# Nanobody edits against a Bradyrhizobium DUF6894 family protein

A tryptophan on a strand stood out in the site modelled on this target, a DUF6894 family protein from Bradyrhizobium. The site also took in a helix face and an acidic loop. Every structure and every effect on binding here came from computation, and none was measured.

Target sequence: MAFAGMPRYYFDIENGEPYRDEVGEDLTDDQAAWRTALRLSREIEDRLAPGGTWRVQVSNSRQVTVFKIEIKSEWVEVKPPH

Starting nanobody: QVQLVESGGGPVEAGGSLRLSCAASGRTDSLYVMAWFRQAPGKEREFLSVLILSNGRSSIADSVKGRFTMSRDPAKITVYLQMNGLKPEDTAVYYCAASSLRLGRFNPSEELYDDWGQGTQVTVSS

In silico complex, binder last:
Amino acid sequence: MAFAGMPRYYFDIENGEPYRDEVGEDLTDDQAAWRTALRLSREIEDRLAPGGTWRVQVSNSRQVTVFKIEIKSEWVEVKPPH
Amino acid sequence: QVQLVESGGGPVEAGGSLRLSCAASGRTDSLYVMAWFRQAPGKEREFLSVLILSNGRSSIADSVKGRFTMSRDPAKITVYLQMNGLKPEDTAVYYCAASSLRLGRFNPSEELYDDWGQGTQVTVSS
Repeated sequence: MAFAGMPRYYFDIENGEPYRDEVGEDLTDDQAAWRTALRLSREIEDRLAPGGTWRVQVSNSRQVTVFKIEIKSEWVEVKPPH
Repeated sequence: QVQLVESGGGPVEAGGSLRLSCAASGRTDSLYVMAWFRQAPGKEREFLSVLILSNGRSSIADSVKGRFTMSRDPAKITVYLQMNGLKPEDTAVYYCAASSLRLGRFNPSEELYDDWGQGTQVTVSS
């Protein structure tokens, strides 16, 4: 039985330690993969503290990267006033 | 509120196998993932495995890959941890956890899991 089914997308995440998505999700197209990535990024935003960096990389089953999202926060050094 | 009840723990000889179960009840319709953690005396809680409830796919932590597998009952909100080739260092309390966050499947941080079982003891003798 052959399946010309939905494309599979992989969501690799980095928050200090890399997480490679060996599971993937079957999604209808790149737009559905983008909506999934946005949903994930909203959860990251809710937990983002200053000094953190999150990277989400979405690839298809041919291992081609289709989207990247980077969420970065920084402490900014307070300069003495002149 | 979600309730999680683990079962299937107990004593087992090294090299043996156990299958743990975790049944979820209550307000389970918002859950995205269920996971297994363990904690040996005096150690931090360790992530073992996570399963996506909608499709039954799972991932396993490298430390137990090849020996442990996670699965679910497709008819209800129940997950399993099959543990093979057990070693004395696997002795711990095993916890079931659940999260409504998509992020929980990618970041094995216990603070992403709001619902926890009481745990079941696994004791592996040499």

Numbering is sequential along each chain, with no antibody scheme, and all edits were to the binder. Its CDR3 initially set L103 and F106 against the target's nonpolar side chains, while its R57, K65, R102 and R105 formed salt bridges with the acidic loop. Each mutant was compared with the parent sequence, meaning the best design up to that point, and edits were carried forward only where stated.

## 1. L103→H

L103→H was predicted to be strongly deleterious. The leucine had rested against target L40, E43, I44 and W54, with a backbone hydrogen bond to E43, whereas the mutant could not be placed reliably. A polar imidazole probably suited this greasy patch poorly.

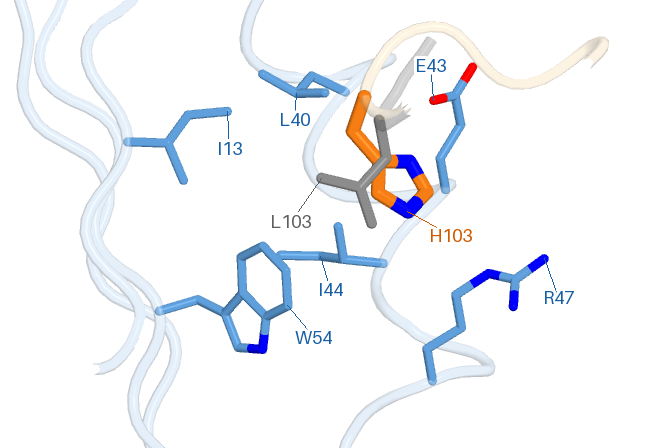
L103→H near target L40, E43, I44 and W54, with the old side chain gray, the new one orange and target residues blue. Dashes in these pictures mark polar contacts in a single prediction; the discussion ignores those that don't recur across predictions.

## 2. L101→I and L103→Y

Together, L101→I and L103→Y were predicted to be neutral. Binder I101 still touched target E43 but no longer R47. Y103 covered target I13, L40, I44 and W54 and added a hydrogen bond to N15, while binder R57 lost its salt bridge to target D26. The patch apparently had room for an aromatic ring, though gains and losses may have cancelled.

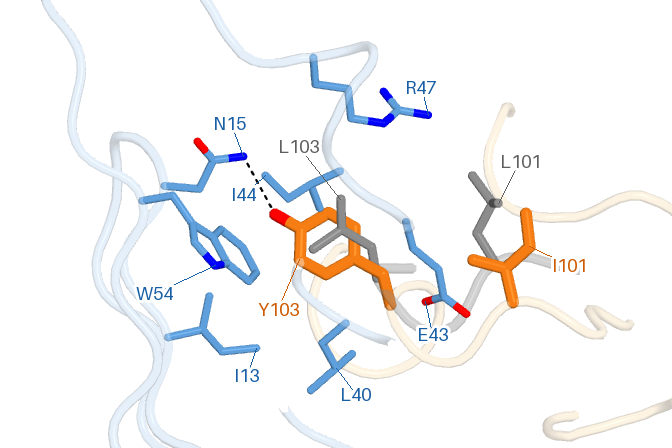
L103→Y and L101→I among target I13, N15, L40, E43, I44, R47 and W54.

## 3. Y32→H, S58→G, S59→D and F106→S

The calculation strongly disfavored the combination of Y32→H, S58→G, S59→D and F106→S. No dependable pose emerged. Previously, binder Y32 had hydrogen-bonded to target E25, both serines had grazed target V23, and F106 had nestled among target F11, I13, Y19, D21 and L40. Losing that ring was a plausible cause, but it was not isolated.

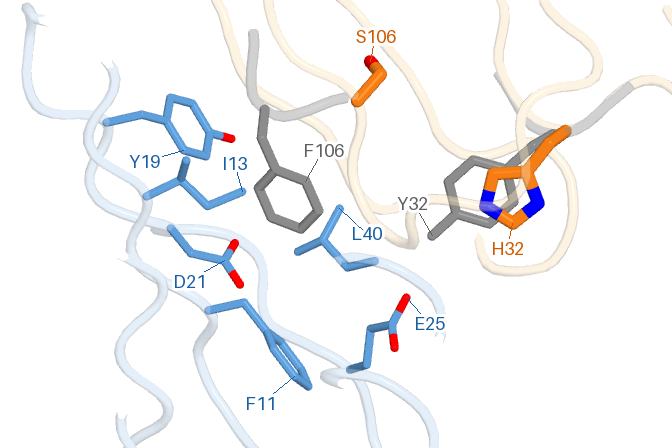
F106→S and Y32→H laid onto the earlier pose, with target F11, I13, Y19, D21, E25 and L40.

## 4. S59→M and R102→Q

The mutant carrying S59→M and R102→Q was about level with the parent sequence by the score. Binder position 59 remained peripheral. Q102 gave up a salt bridge to target E25 but escaped the like charge of target R39, possibly an even trade. Its backbone hydrogen bond to target E43 survived.

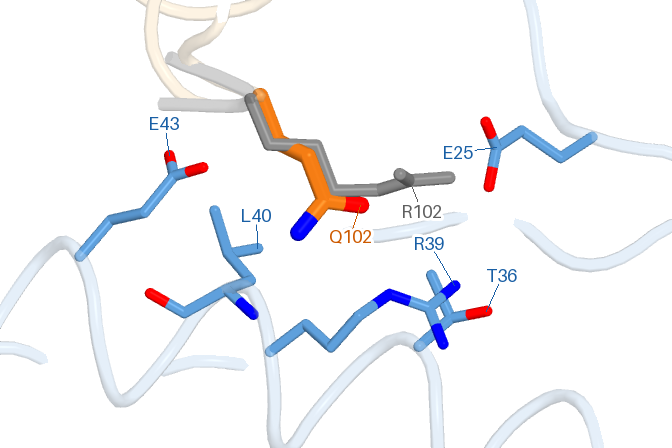
R102→Q beside target E25, R39, L40 and E43.

## 5. F106→K

F106→K was computed to be highly unfavorable. With the ring gone from target F11, I13, Y19, D21 and L40, the binder's placement became uncertain. Burying a charge in this mostly nonpolar pocket likely cost more than pairing with target D21 could repay.

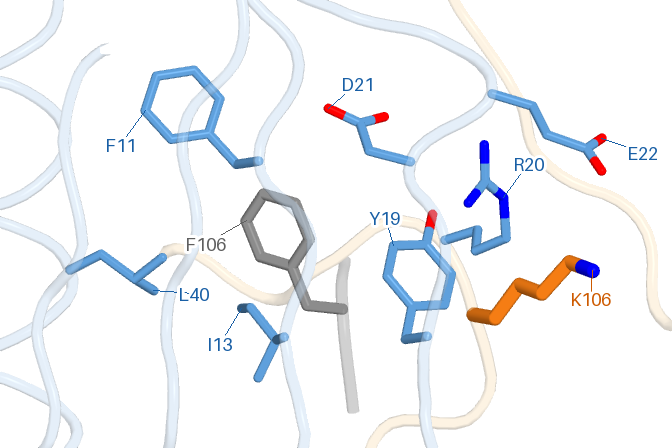
F106→K superimposed on the earlier pose, with target F11, I13, Y19, D21 and L40.

## 6. S58→N

The calculation was indifferent to S58→N. Both side chains only brushed target V23, so exchanging one small polar group for another presumably mattered little.

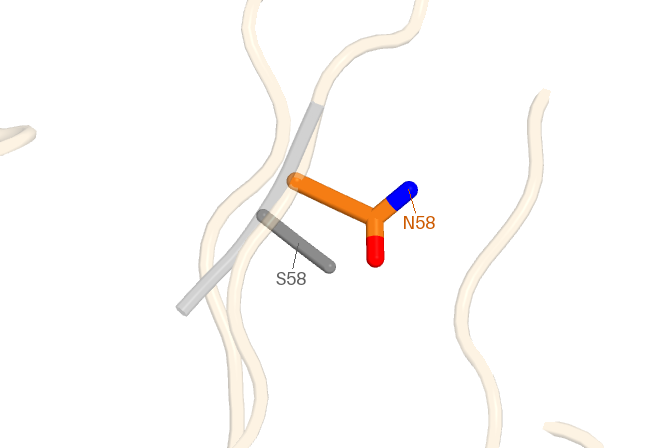
S58→N, with no target residue near enough to draw.

## 7. Y32→L

Y32→L was predicted to be beneficial and entered the parent sequence. This CDR1 position lost its hydrogen bond to target E25, and leucine made no lasting contact. Elsewhere, binder F47 reached target Y19 and binder L103 reached target I13, although binder D62 neared the like charge of target E22. The benefit may have been indirect, arising from a shift in how the nanobody sat.

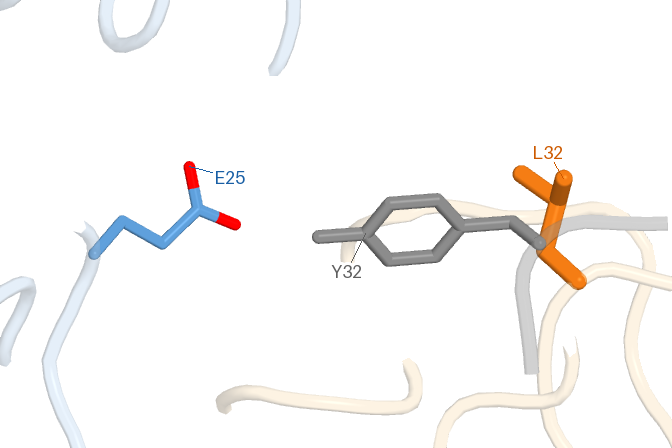
Y32→L with target E25.

## 8. L101→F and L112→F

Pairing L101→F with L112→F gave a mutant that was inferior by the score. In CDR3, F101 kept target E43 but lost R47, while F112 kept target R47 and added W54. The recently gained contacts of binder F47 and L103 disappeared, suggesting that the extra bulk displaced the binder.

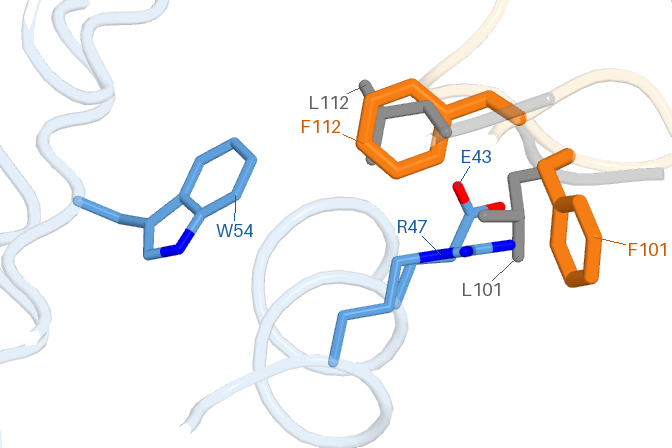
L101→F and L112→F near target E43, R47 and W54.

## 9. E111→D

E111→D was disfavored by the calculation. Either acid at this CDR3 position made a backbone hydrogen bond to target R47, so the contacts did not explain the result.

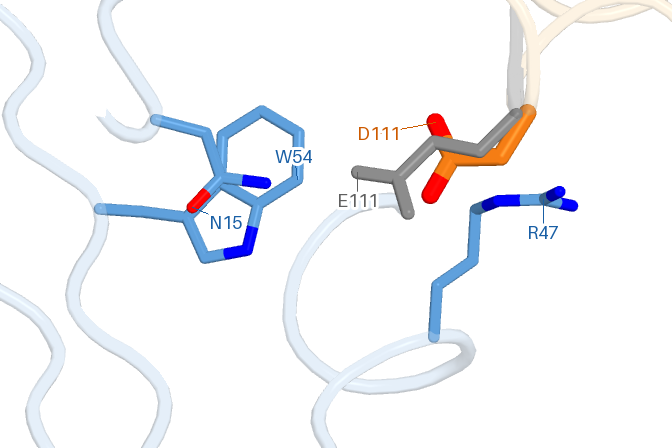
E111→D with target N15, R47 and W54.

## 10. F106→H

F106→H was computed to be unfavorable. Histidine retained contact with target F11, I13, D21 and L40 and added a hydrogen bond to D21. However, binder F47 left target Y19, and binder R105 lost its hydrogen bond to the target G24 backbone. The new bond probably could not offset a smaller, more polar ring.

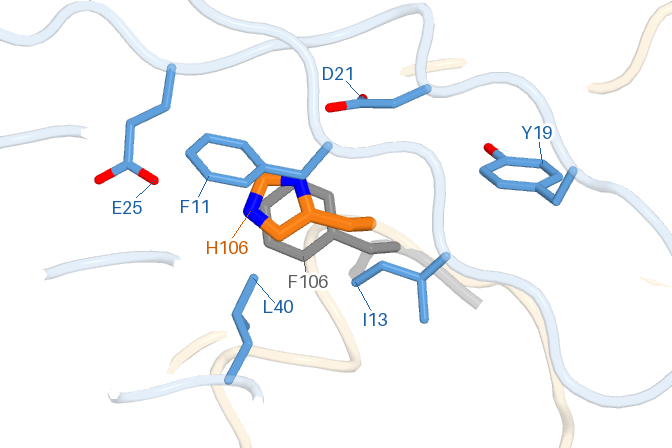
F106→H among target F11, I13, Y19, D21 and L40.

## 11. S58→A and F106→Y

S58→A with F106→Y was predicted to be neutral. Binder position 58 still skimmed target V23. Tyrosine preserved the phenylalanine's contacts and added a hydrogen bond to target E25. The pocket seemed to accept a polar tip as long as the six-membered ring remained.

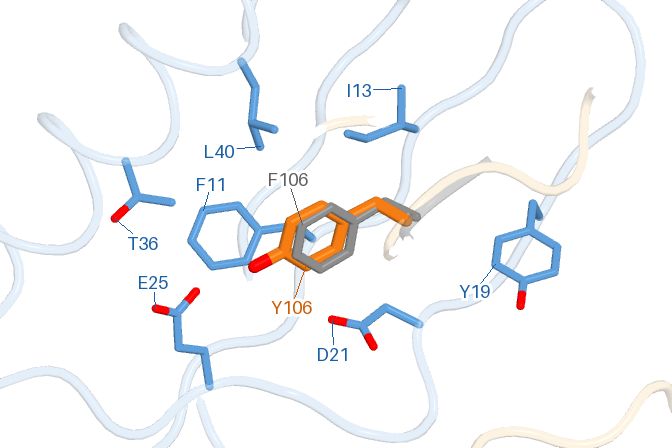
F106→Y among target F11, I13, D21, E25 and L40.

## 12. R57→E and L101→F

The calculation disfavored R57→E combined with L101→F. In CDR2, glutamate removed a like-charge approach to target R8 but loosened contact with V23. F101 touched target E43 and R47 as leucine had. An acid near the target's acidic loop could have been responsible, as could bulk at 101.

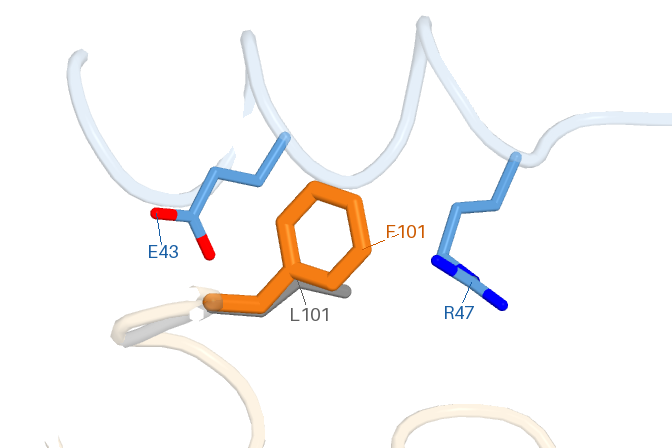
L101→F beside target E43 and R47.

## 13. R102→L

By the score, R102→L made no clear difference. Leucine lay against target R39 and L40 and kept the backbone hydrogen bond to E43. As with glutamine, relief from repulsion by target R39 may have balanced the lost salt bridge to E25.

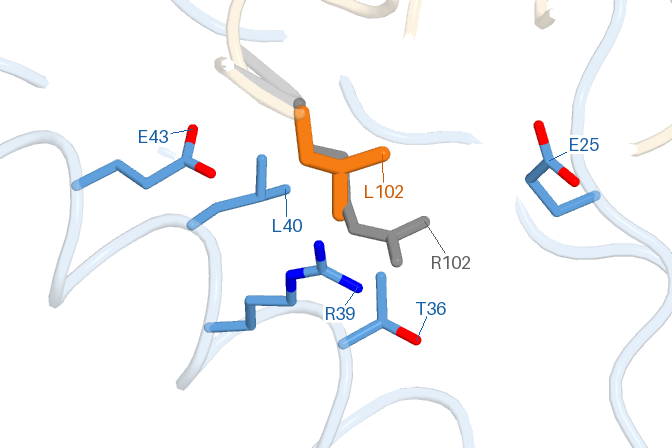
R102→L near target E25, R39, L40 and E43.

## 14. L101→V and E111→L

L101→V plus E111→L was predicted to be deleterious. Valine maintained contact with target E43 and R47, but binder L111 lost the backbone hydrogen bond to R47 and found no stable partner. That loss may have mattered, though the shorter side chain at 101 could also have contributed.

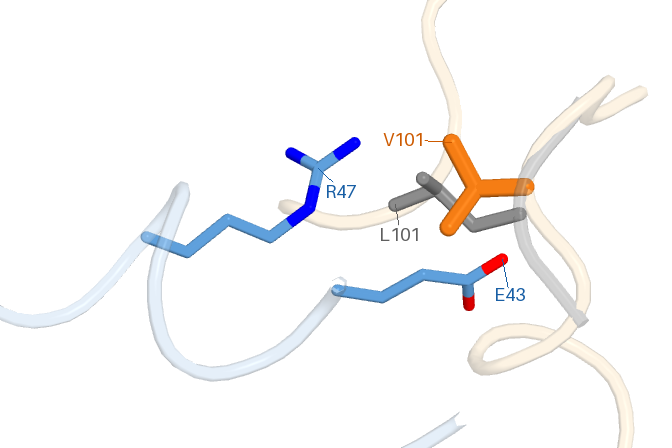
L101→V beside target E43 and R47.

## 15. R105→H

R105→H was inferior to the parent sequence by the score. The arginine had hydrogen-bonded to the target G24 backbone, whereas histidine made no persistent contact, and binder F47 again parted from target Y19. Nothing appeared to compensate for these losses.

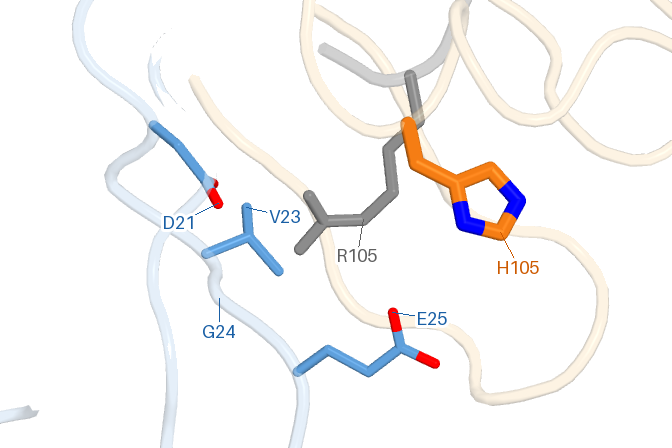
R105→H near target D21, V23, G24 and E25.

## 16. L53→W, R102→L, N107→V and E111→D

The calculation favored L53→W, R102→L, N107→V and E111→D together, and all four joined the parent sequence. Binder V107 traded a hydrogen bond to the target I13 backbone for nonpolar contact with I13 and Y19. D111 gained a salt bridge to target R47, L102 leaned on target R39 and L40, and position 53 in CDR2 still lacked a steady contact. Binder F47 lost target Y19, and binder L103 lost target I13.

Individually, R102→L had been neutral and E111→D unfavorable. The valine's packing was therefore an attractive explanation, but no mutant separated it from W53 or from combined effects.

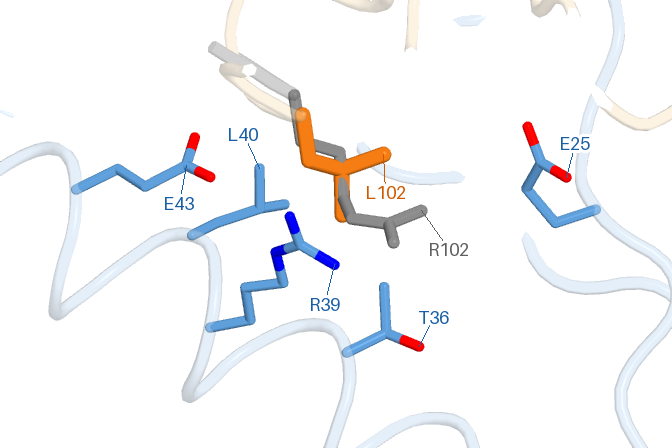
R102→L with target E25, T36, R39, L40 and E43.

## 17. R105→Y and F106→Y

R105→Y with F106→Y was computed to be favorable, and both edits were kept. In this parent sequence, binder R105 had formed salt bridges with target D21 and E25, while Y105 merely grazed target V23. Y106 held the same pocket as phenylalanine, and binder R57 gained packing and a salt bridge with target E25. Removing one arginine perhaps freed E25 for another, although neither edit was tested alone in this background.

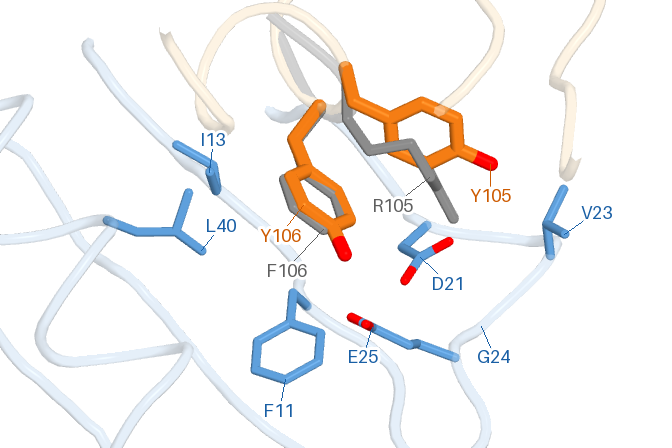
F106→Y and R105→Y among target F11, I13, D21, V23, E25 and L40.

## The resulting design

The best design carried Y32→L, L53→W, R102→L, R105→Y, F106→Y, N107→V and E111→D. It was far superior to the start by the score, and its interface was predicted with confidence.

Final sequence: QVQLVESGGGPVEAGGSLRLSCAASGRTDSLLVMAWFRQAPGKEREFLSVLIWSNGRSSIADSVKGRFTMSRDPAKITVYLQMNGLKPEDTAVYYCAASSLLLGYYVPSEDLYDDWGQGTQVTVSS

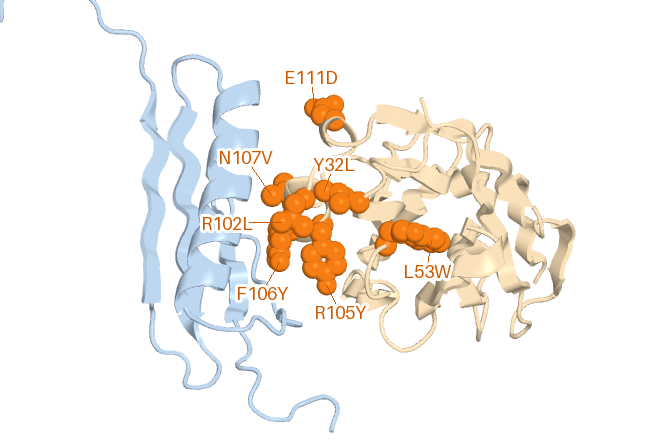
The final complex, with the target pale blue, the binder pale orange and side chains that differ from the start as orange spheres.

## What the target wanted from a binder

The predictions favored a largely nonpolar CDR3 with two anchors. Binder position 103 suited leucine, and tolerated tyrosine in one paired edit, against target L40, I44 and W54. Position 106 called for phenylalanine or tyrosine against target F11, I13, D21 and L40.

Around these, the favored design laid L101, L102 and L112 along the target helix and V107 and P108 on target Y19. Backbone hydrogen bonds linked binder 102 and 103 to target E43, and binder 111 to target R47. Binder R57 and K65 supplied positive charges for target E25 and E22.

The predictions argued against histidine at either anchor or at 105, and against lysine at 106. Less certainly, because the edits came in groups, they disfavored serine at 106, phenylalanine at 101, leucine at 111 and an acid at 57. An added hydrogen bond was no guarantee of better predicted binding, and keeping the nonpolar anchors appeared to matter more.